The target was a phage tail assembly chaperone from Pseudomonas, or possibly one domain of it. Its site combined an exposed strand with a largely hydrophobic helical surface bordered by charged residues.

Target sequence: MDVFVQFADDAQARVVAEFSGPQDPEFYPHQAQLDANDARYMAFIALIGDLKEGGPALAERIWRDGEITRLSWLRDRHRDQLEIGVEPTLPAEQFNTLLVFLQALRDWPQSAAFPDTSARPVPPEFLEQMRGEQ

Starting binder, a 66-residue miniprotein: GKKKDYVVFFGGVDPDDVEQLKIVQELLKELEENADTPEEAQKVVKEFFKRKPPSGGIQINVYPKQ

Here is the predicted structure of the unmutated complex.
């Protein structure tokens, strides 16, 4: 069964639309006709399906972005302190652990367990202690 | 739930654009709650984008279910 799609660009790596039939290419560039089993088409349908089912994948992306935003000031402070030559507030080991956690957050949507909240990247212990100290 | 008498096709949806996905999700919820026919769905979409103009080229097409 064939489906009519639009790709994001000429690389044809990502489907961004489905149509009921061919559209005017002046207004809808990068069109193609694909088999309905095409992985790129199935990824698009899965995205729309997630949103219809309450958006657990969307919610996990929002959580991940919020965590990165909440913690990025610690990275910025450490780098600013090094830049101006003052002793960083975080020990070097804790800073490295923070960077590892931030990278795990960036990679979360690519995990096979995504979007299962029980499988989220686990924050290092010192970040949880900071949250509890006020 | 009610059976839907239409199908919706979405265009311009980027999985890396959280704000765009929130808009699409809200529209899908309003369609589920307020539209069972293509005519109702087109009205819901039209009124929705009056309140929340689409960004990033989101396009919505509603068709009768065959």
């Amino acid at each position: 069964m064939d489906v009519f799609v639009q790709f994001a660009d000429d690389a044809q790596a990502r489907v961004v639309a489905e149509f009921s039939g061919p559209q005017d290419p002046e207004f809808y560039p990068h069109q193609a006709q694909l088999d309905a089993n095409d992985a790129r088409y199935m990824a698009f349908i899965a995205l729309i399906g997630d949103l219809k089912e309450g958006g657990p994948a969307l919610a996990e992306r929002i959580w991940r972005d919020g965590e990165i935003t909440r913690l990025s000031w610690l990275r910025d402070r450490h780098r600013d302190q090094l830049e101006i030559g003052v002793e960083p507030t975080l020990p070097a080991e804790q800073f490295n652990t923070l960077l590892v956690f931030l990278q795990a957050l960036r990679d979360w949507p690519q995990s096979a367990a995504f979007p299962d909240t029980s499988a989220r990247p686990v924050p290092p212990e010192f970040l949880e202690q900071m949250r509890g100290e006020q | 739930g009610k059976k839907k008498d239409y199908v919706v096709f979405f265009g311009g949806v980027d999985p890396d654009d959280v704000e765009q996905l929130k808009i699409v999700q809200e529209l899908l919820k309003e369609l589920e709650e307020n539209a069972d026919t293509p005519e109702e769905a087109q009205k819901v979409v039209k009124e929705f984008f009056k309140r929340k103009p689409p960004s990033g080229g989101i396009q919505i097409n509603v068709y009768p279910k065959q």

The binder's first strand lay along the target's Val16 to Ser20, while its following loop and first helix covered the target's Phe44, Leu47, Leu51, Leu58 and Ile62. All mutations were in the binder. Nothing was measured experimentally: the structures and binding effects are computational predictions.

## Variant 1: Phe9 and Pro15

Histidine went in place of Phe9, which rested on the target's Glu18 and Ser20, and leucine in place of Pro15, which met its Arg14 and Leu47. Predicted affinity fell. No reliable binding arrangement emerged, so the cause was uncertain, though losing proline may have loosened the loop.

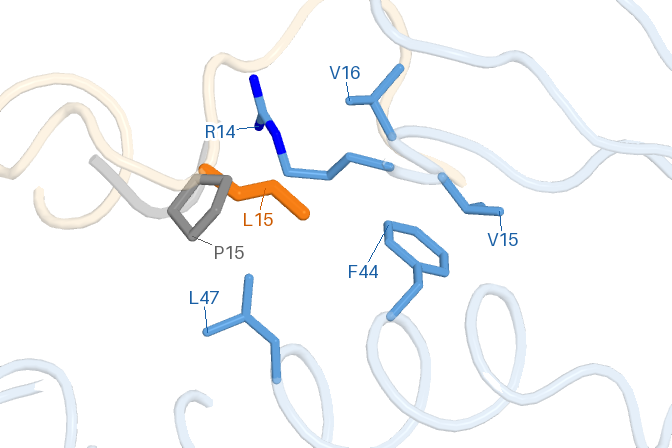
Leucine in place of Pro15 near Arg14, Phe44 and Leu47, with the old side chain gray, the new one orange and target residues blue. The close-ups each come from a single predicted structure, whose polar contacts are dashed; the discussion ignores those that don't recur across predictions.

## Variant 2: Phe9 and Lys22

This variant put leucine in place of Phe9, beside the target's strand, and isoleucine in place of Lys22, which touched the target's Ile62. Predicted affinity fell sharply, and the binder could not be placed with confidence. The strand may prefer a broad aromatic partner, or the helix may have resisted beta-branched isoleucine.

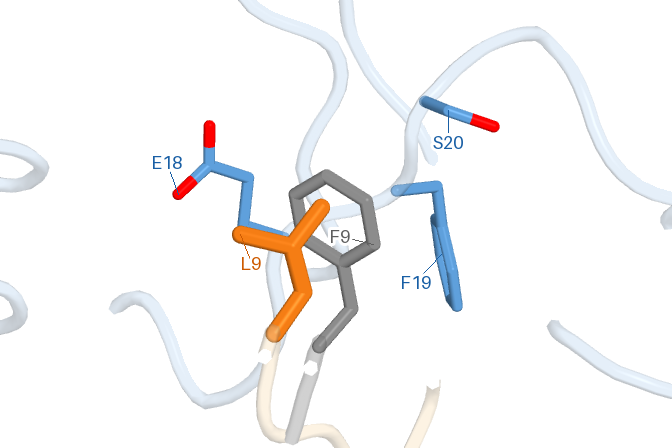
Leucine in place of Phe9, beside the target's Glu18, Phe19 and Ser20.

## Variant 3: Lys22 and Gln25

Leucines went in place of Lys22, next to the target's Ile62, and Gln25, which touched the target's Leu51 and Leu58 and hydrogen-bonded to its Gly54 backbone. A large fall in predicted affinity followed, with no dependable model of the complex. Leucine's side chain cannot make glutamine's hydrogen bond, a plausible cost.

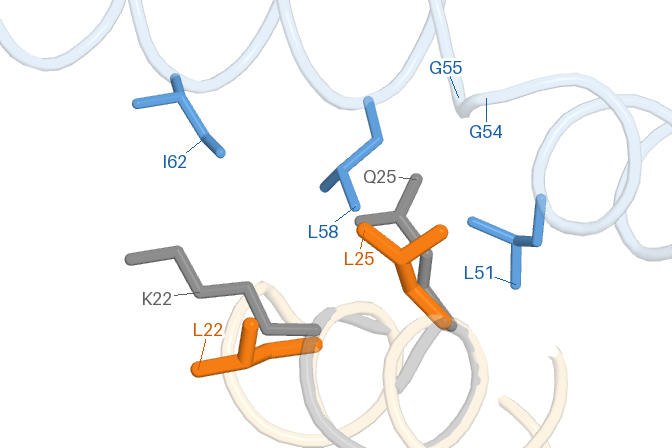
Leucines in place of Lys22 and Gln25, overlaid on the earlier design's pose near the target's Leu51, Gly54 and Ile62.

## Variant 4: Phe9, Pro15 and Tyr63

Tyrosine in place of Phe9 and leucine in place of Tyr63 changed two neighbours of the target's Ser20. Tryptophan went in place of Pro15, by the target's Arg14 and Leu47. Predicted affinity held about level, and the starting design remained the running best.

Trp15 reached the target's Val16, Phe44, Leu47, Ile48 and Arg61, Tyr9 met its Phe19, and Leu63 grazed its Gln23. However, the binder's Gly12 lost its backbone hydrogen bond to the target's Val16, and helix packing thinned, perhaps cancelling any gain.

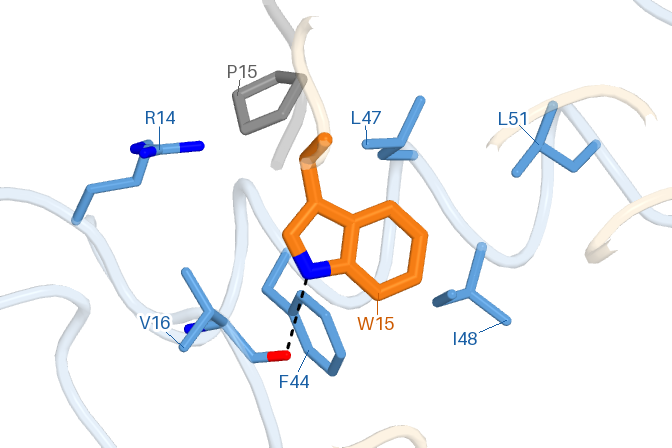
Tryptophan in place of Pro15, among the target's Val16, Phe44, Leu47 and Ile48.

## Variant 5: Asp14 and Leu21

Asparagine went in place of Asp14, which only brushed the target's Arg14, and phenylalanine in place of Leu21, which nestled among its Leu47, Leu51 and Leu58. Predicted affinity dropped steeply. The binder's position became uncertain; the ring may have fitted poorly, or the lost charge may have mattered.

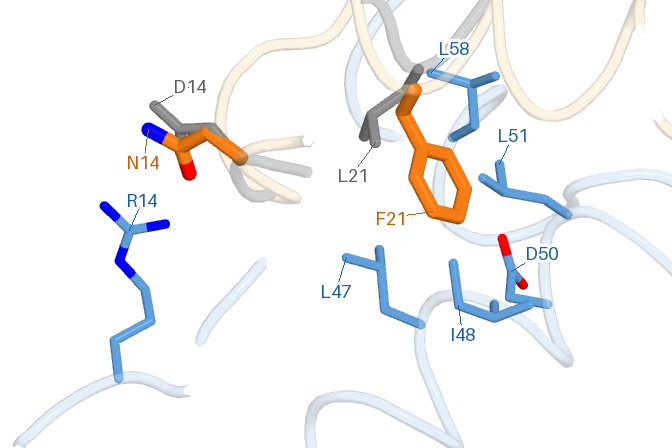
Phenylalanine in place of Leu21 and asparagine in place of Asp14, overlaid on the earlier pose near the target's Arg14, Leu47 and Leu51.

## Variant 6: Val18, Leu28 and Tyr63

Glutamine went in place of Val18, which touched the target's Arg61 and Ile62; tryptophan in place of Leu28, against its Leu51 and Lys52; and leucine in place of Tyr63, by its Ser20. Predicted affinity fell a long way, leaving no trustworthy complex. Leu63 had been tolerated in variant 4, so the larger helix residues were likelier causes.

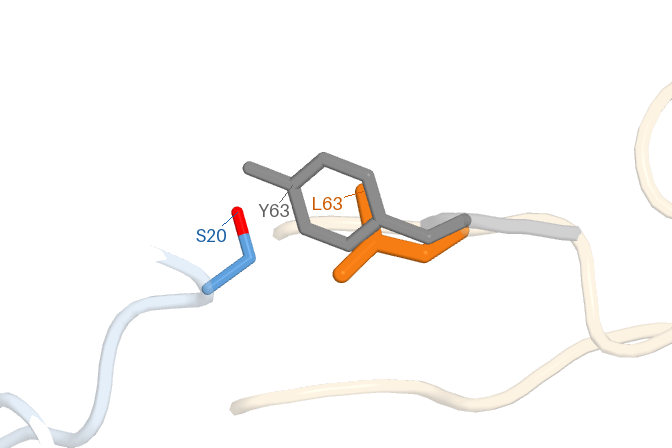
Leucine in place of Tyr63, overlaid on the earlier pose beside the target's Ser20.

## Variant 7: Ile23, Phe49 and Tyr63

Leucine in place of Ile23 and histidine in place of Phe49 altered positions without steady target contacts. Lysine went in place of Tyr63, on the target's Ser20. Predicted affinity was essentially unchanged, and none was kept. Leu23 and His49 stayed off the interface, Lys63 skimmed Ser20, and the binder's Phe10 gained a backbone hydrogen bond to the target's Glu18. Tyrosine seemed dispensable here.

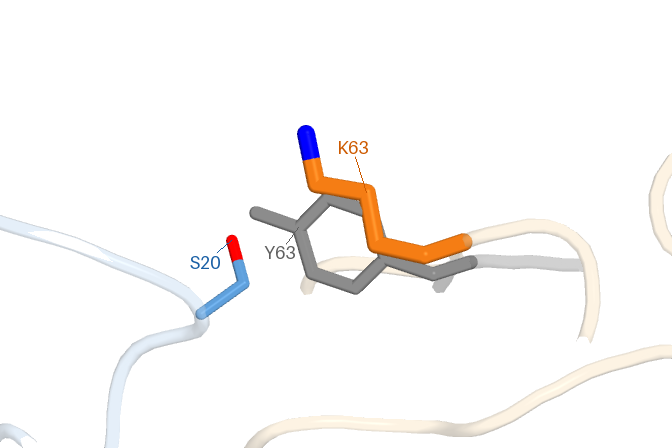
Lysine in place of Tyr63, beside the target's Ser20.

## Variant 8: Val7, Lys22 and Tyr63

Arginine went in place of Val7, which had no steady partner; leucine in place of Lys22, on the target's Ile62; and lysine in place of Tyr63, on its Ser20. Predicted affinity rose, and all three entered the running best.

Arg7 formed a salt bridge with the target's Glu18, Leu22 and Val18 both reached its Leu58, and Lys63 lay against its Ser20. Phe10's backbone bond reappeared, but that bond and Lys63 had brought no gain in variant 7. The charge pair, the added hydrophobic packing or both probably helped. Leu22's presence here also cast suspicion on Leu25 in variant 3.

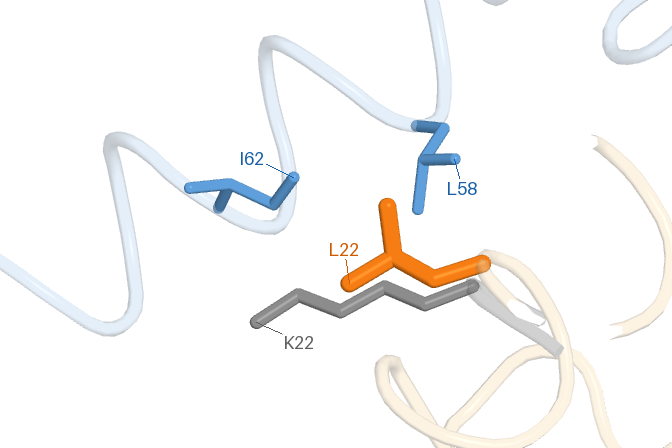
Leucine in place of Lys22, near the target's Leu58 and Ile62.

## Variant 9: Val18 and Val24

Threonine went in place of Val18, which now touched the target's Leu58, Arg61 and Ile62, and isoleucine in place of Val24, against its Leu51. The pair raised predicted affinity and was carried into the running best.

Both kept their partners, while the binder's Val13 picked up the target's Phe44 and Leu22 added its Ile62. Threonine offers valine's shape with a hydroxyl, possibly suiting the edge by Arg61, and isoleucine may fill more space against Leu51. Neither was tested alone.

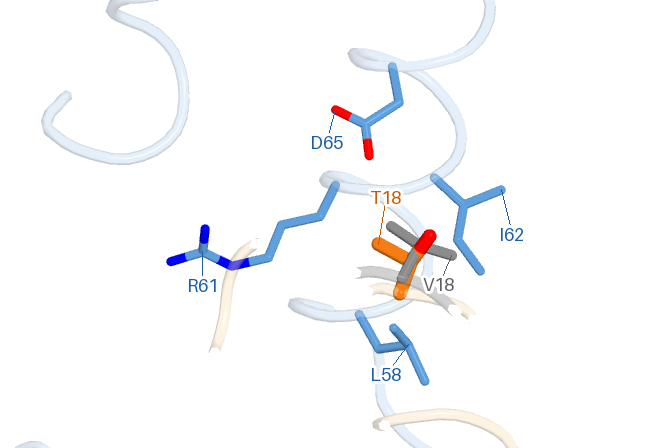
Threonine in place of Val18, near the target's Leu58, Arg61, Ile62 and Asp65.

## Variant 10: Gln25 and Gln59

Tryptophan went in place of Gln25, partner to the target's Leu51 and Gly54, and isoleucine in place of Gln59, which just reached its Tyr28. Predicted affinity declined. Trp25 lay against Leu51 and Gly54 without the hydrogen bond, and Ile59 settled on Tyr28. The extra packing apparently could not replace that polar link.

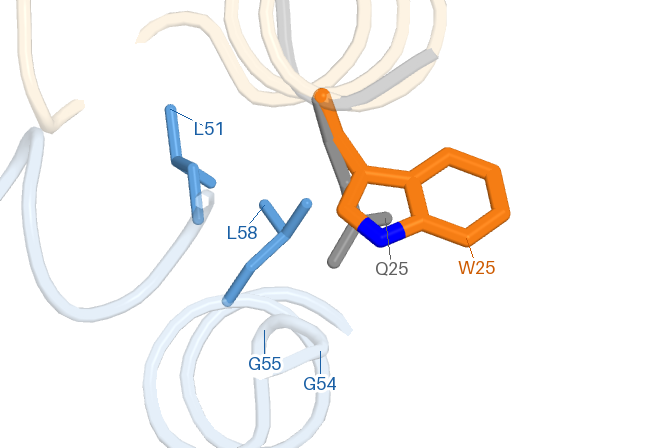
Tryptophan in place of Gln25, near the target's Leu51, Gly54 and Leu58.

## Variant 11: Arg7 and Leu21

Histidine went in place of Arg7, which paired with the target's Glu18 and by now hydrogen-bonded to its Tyr41. Asparagine went in place of Leu21, amid the target's leucines. The result was a fall in predicted affinity.

His7 made no steady contact, Asn21 lost the target's Leu47, and the binder's Pro15 and Lys63 also shed contacts. Histidine is shorter than arginine and mostly uncharged, and asparagine is polar for so oily a site, so both may have contributed.

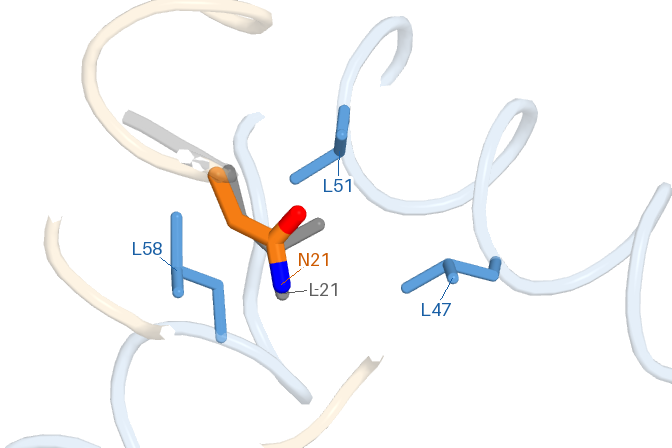
Asparagine in place of Leu21, among the target's Leu47, Leu51 and Leu58.

## Variant 12: Arg7, Phe10 and Val13

Lysine went in place of Arg7, partner to the target's Glu18 and Tyr41; methionine in place of Phe10, which bonded to its Glu18 backbone and touched Ile48; and phenylalanine in place of Val13, which bonded to its Val16 backbone and touched Phe44. Predicted affinity went down.

Lys7 kept the salt bridge but lost Tyr41, and Met10 preserved both contacts. Phe13 added Ile48 but gave up its backbone bond. The two missing hydrogen bonds offered a possible explanation.

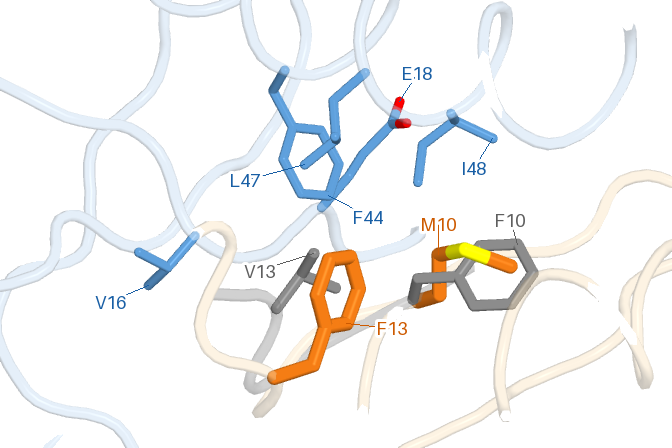
Methionine in place of Phe10 and phenylalanine in place of Val13, near the target's Val16, Glu18, Phe44 and Ile48.

## Variant 13: Arg7, Thr18 and Leu28

Histidine went in place of Arg7, by the target's Glu18 and Tyr41; valine in place of Thr18, by its Leu58, Arg61 and Ile62; and glutamate in place of Leu28, on its Lys52. Predicted affinity plunged, and no convincing complex was found. Valine had served in earlier designs, so losing arginine or charging position 28 probably mattered more.

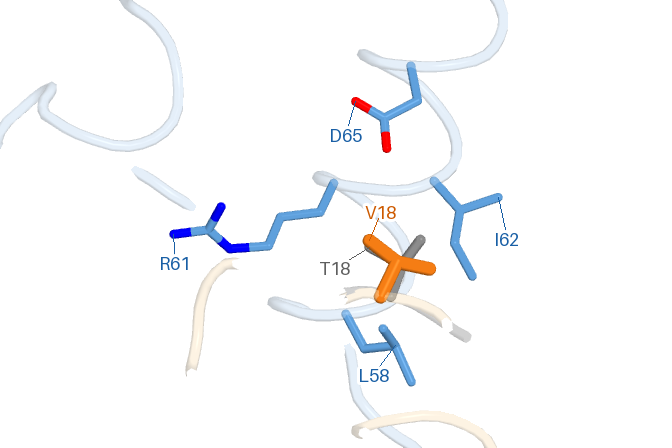
Valine in place of Thr18, near the target's Leu58, Arg61 and Ile62.

## Variant 14: Phe10 and Leu21

Methionine went in place of Phe10, against the target's Glu18 and Ile48, and tyrosine in place of Leu21, among its leucines. The fall in predicted affinity was large, with the binder's placement unresolved. Met10 had kept its contacts in variant 12, which pointed to a poor fit for tyrosine.

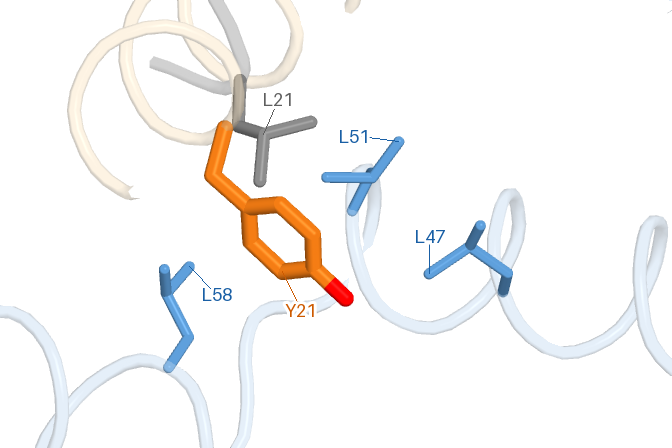
Tyrosine in place of Leu21, near the target's Leu47, Leu51 and Leu58.

## Variant 15: Leu21 and Leu22

Valine went in place of Leu21, on the target's Leu47, Leu51 and Leu58, and methionine in place of Leu22, on its Leu58 and Ile62. Predicted affinity sank markedly. No reliable structure showed why, but valine may have been too short, suggesting that position 21 depended on shape as well as hydrophobicity.

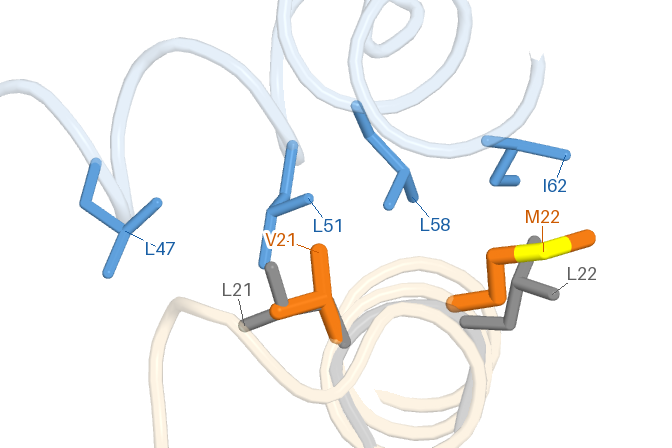
Valine in place of Leu21 and methionine in place of Leu22, overlaid on the earlier pose near the target's Leu47, Leu51, Leu58 and Ile62.

## Variant 16: Gly11 and Gln25

Valine went in place of Gly11, which grazed the target's Val16 and Ala17, and serine in place of Gln25, which touched its Leu51 and bonded to Gly54. Predicted affinity fell.

Val11 met the target's Ala17 and Phe19, Ser25 bonded to its Leu51 backbone instead of Gly54, and the binder's Gln59 gained a hydrogen bond to its Tyr28. However, the binder's Asp16 lost its salt bridge to the target's Arg61, and Pro15 and Thr18 lost packing, suggesting an unfavorable shift.

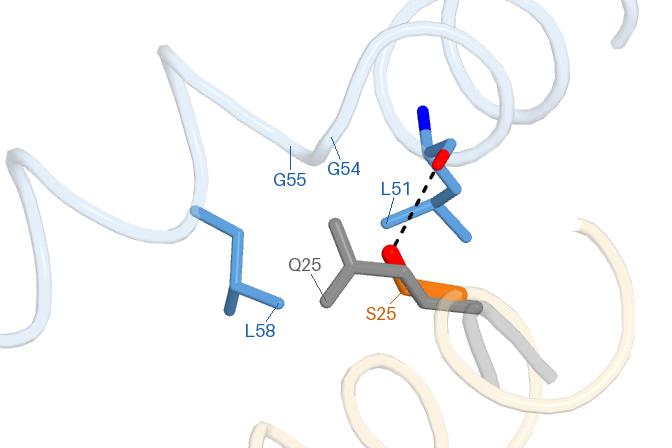
Serine in place of Gln25, near the target's Leu51, Gly54 and Leu58.

## What the predictions favor

The best design was variant 9, carrying Arg7, Thr18, Leu22, Ile24 and Lys63. Its predicted affinity was far above the starting design's, and its interface was modelled with confidence.

Final sequence: GKKKDYRVFFGGVDPDDTEQLLIIQELLKELEENADTPEEAQKVVKEFFKRKPPSGGIQINVKPKQ

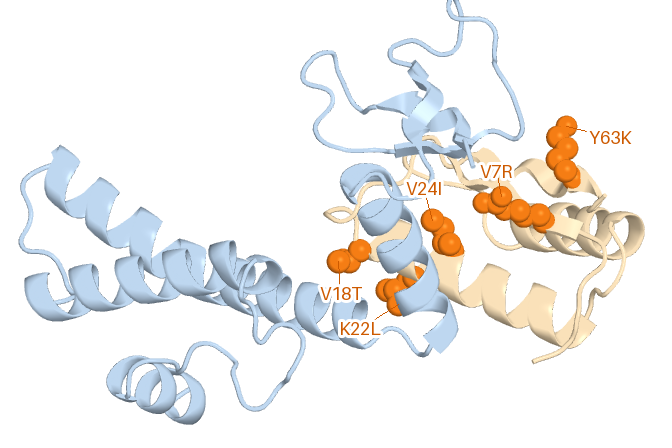
The final complex, with the target pale blue, the binder pale orange and side chains that differ from the start as orange spheres.

Although mutations were never tested singly, the predictions favor a binder whose residues 10, 12 and 13 pair through their backbones with the target's Glu18 and Val16. They favor Arg7 reaching the target's Glu18 and Tyr41, an aromatic residue at binder position 9, and loop aspartates at 14 and 16 facing the target's Arg14 and Arg61.

On the binder's helix, they favor leucines at 21, 22 and 28, isoleucine at 24 and compact threonine at 18, covering the target from Leu47 to Ile62, with Gln25 bonding to the target's Gly54 backbone. They argue against aromatic, polar or shorter replacements for Leu21, against replacing Gln25 or Arg7, and against added bulk that costs backbone hydrogen bonds.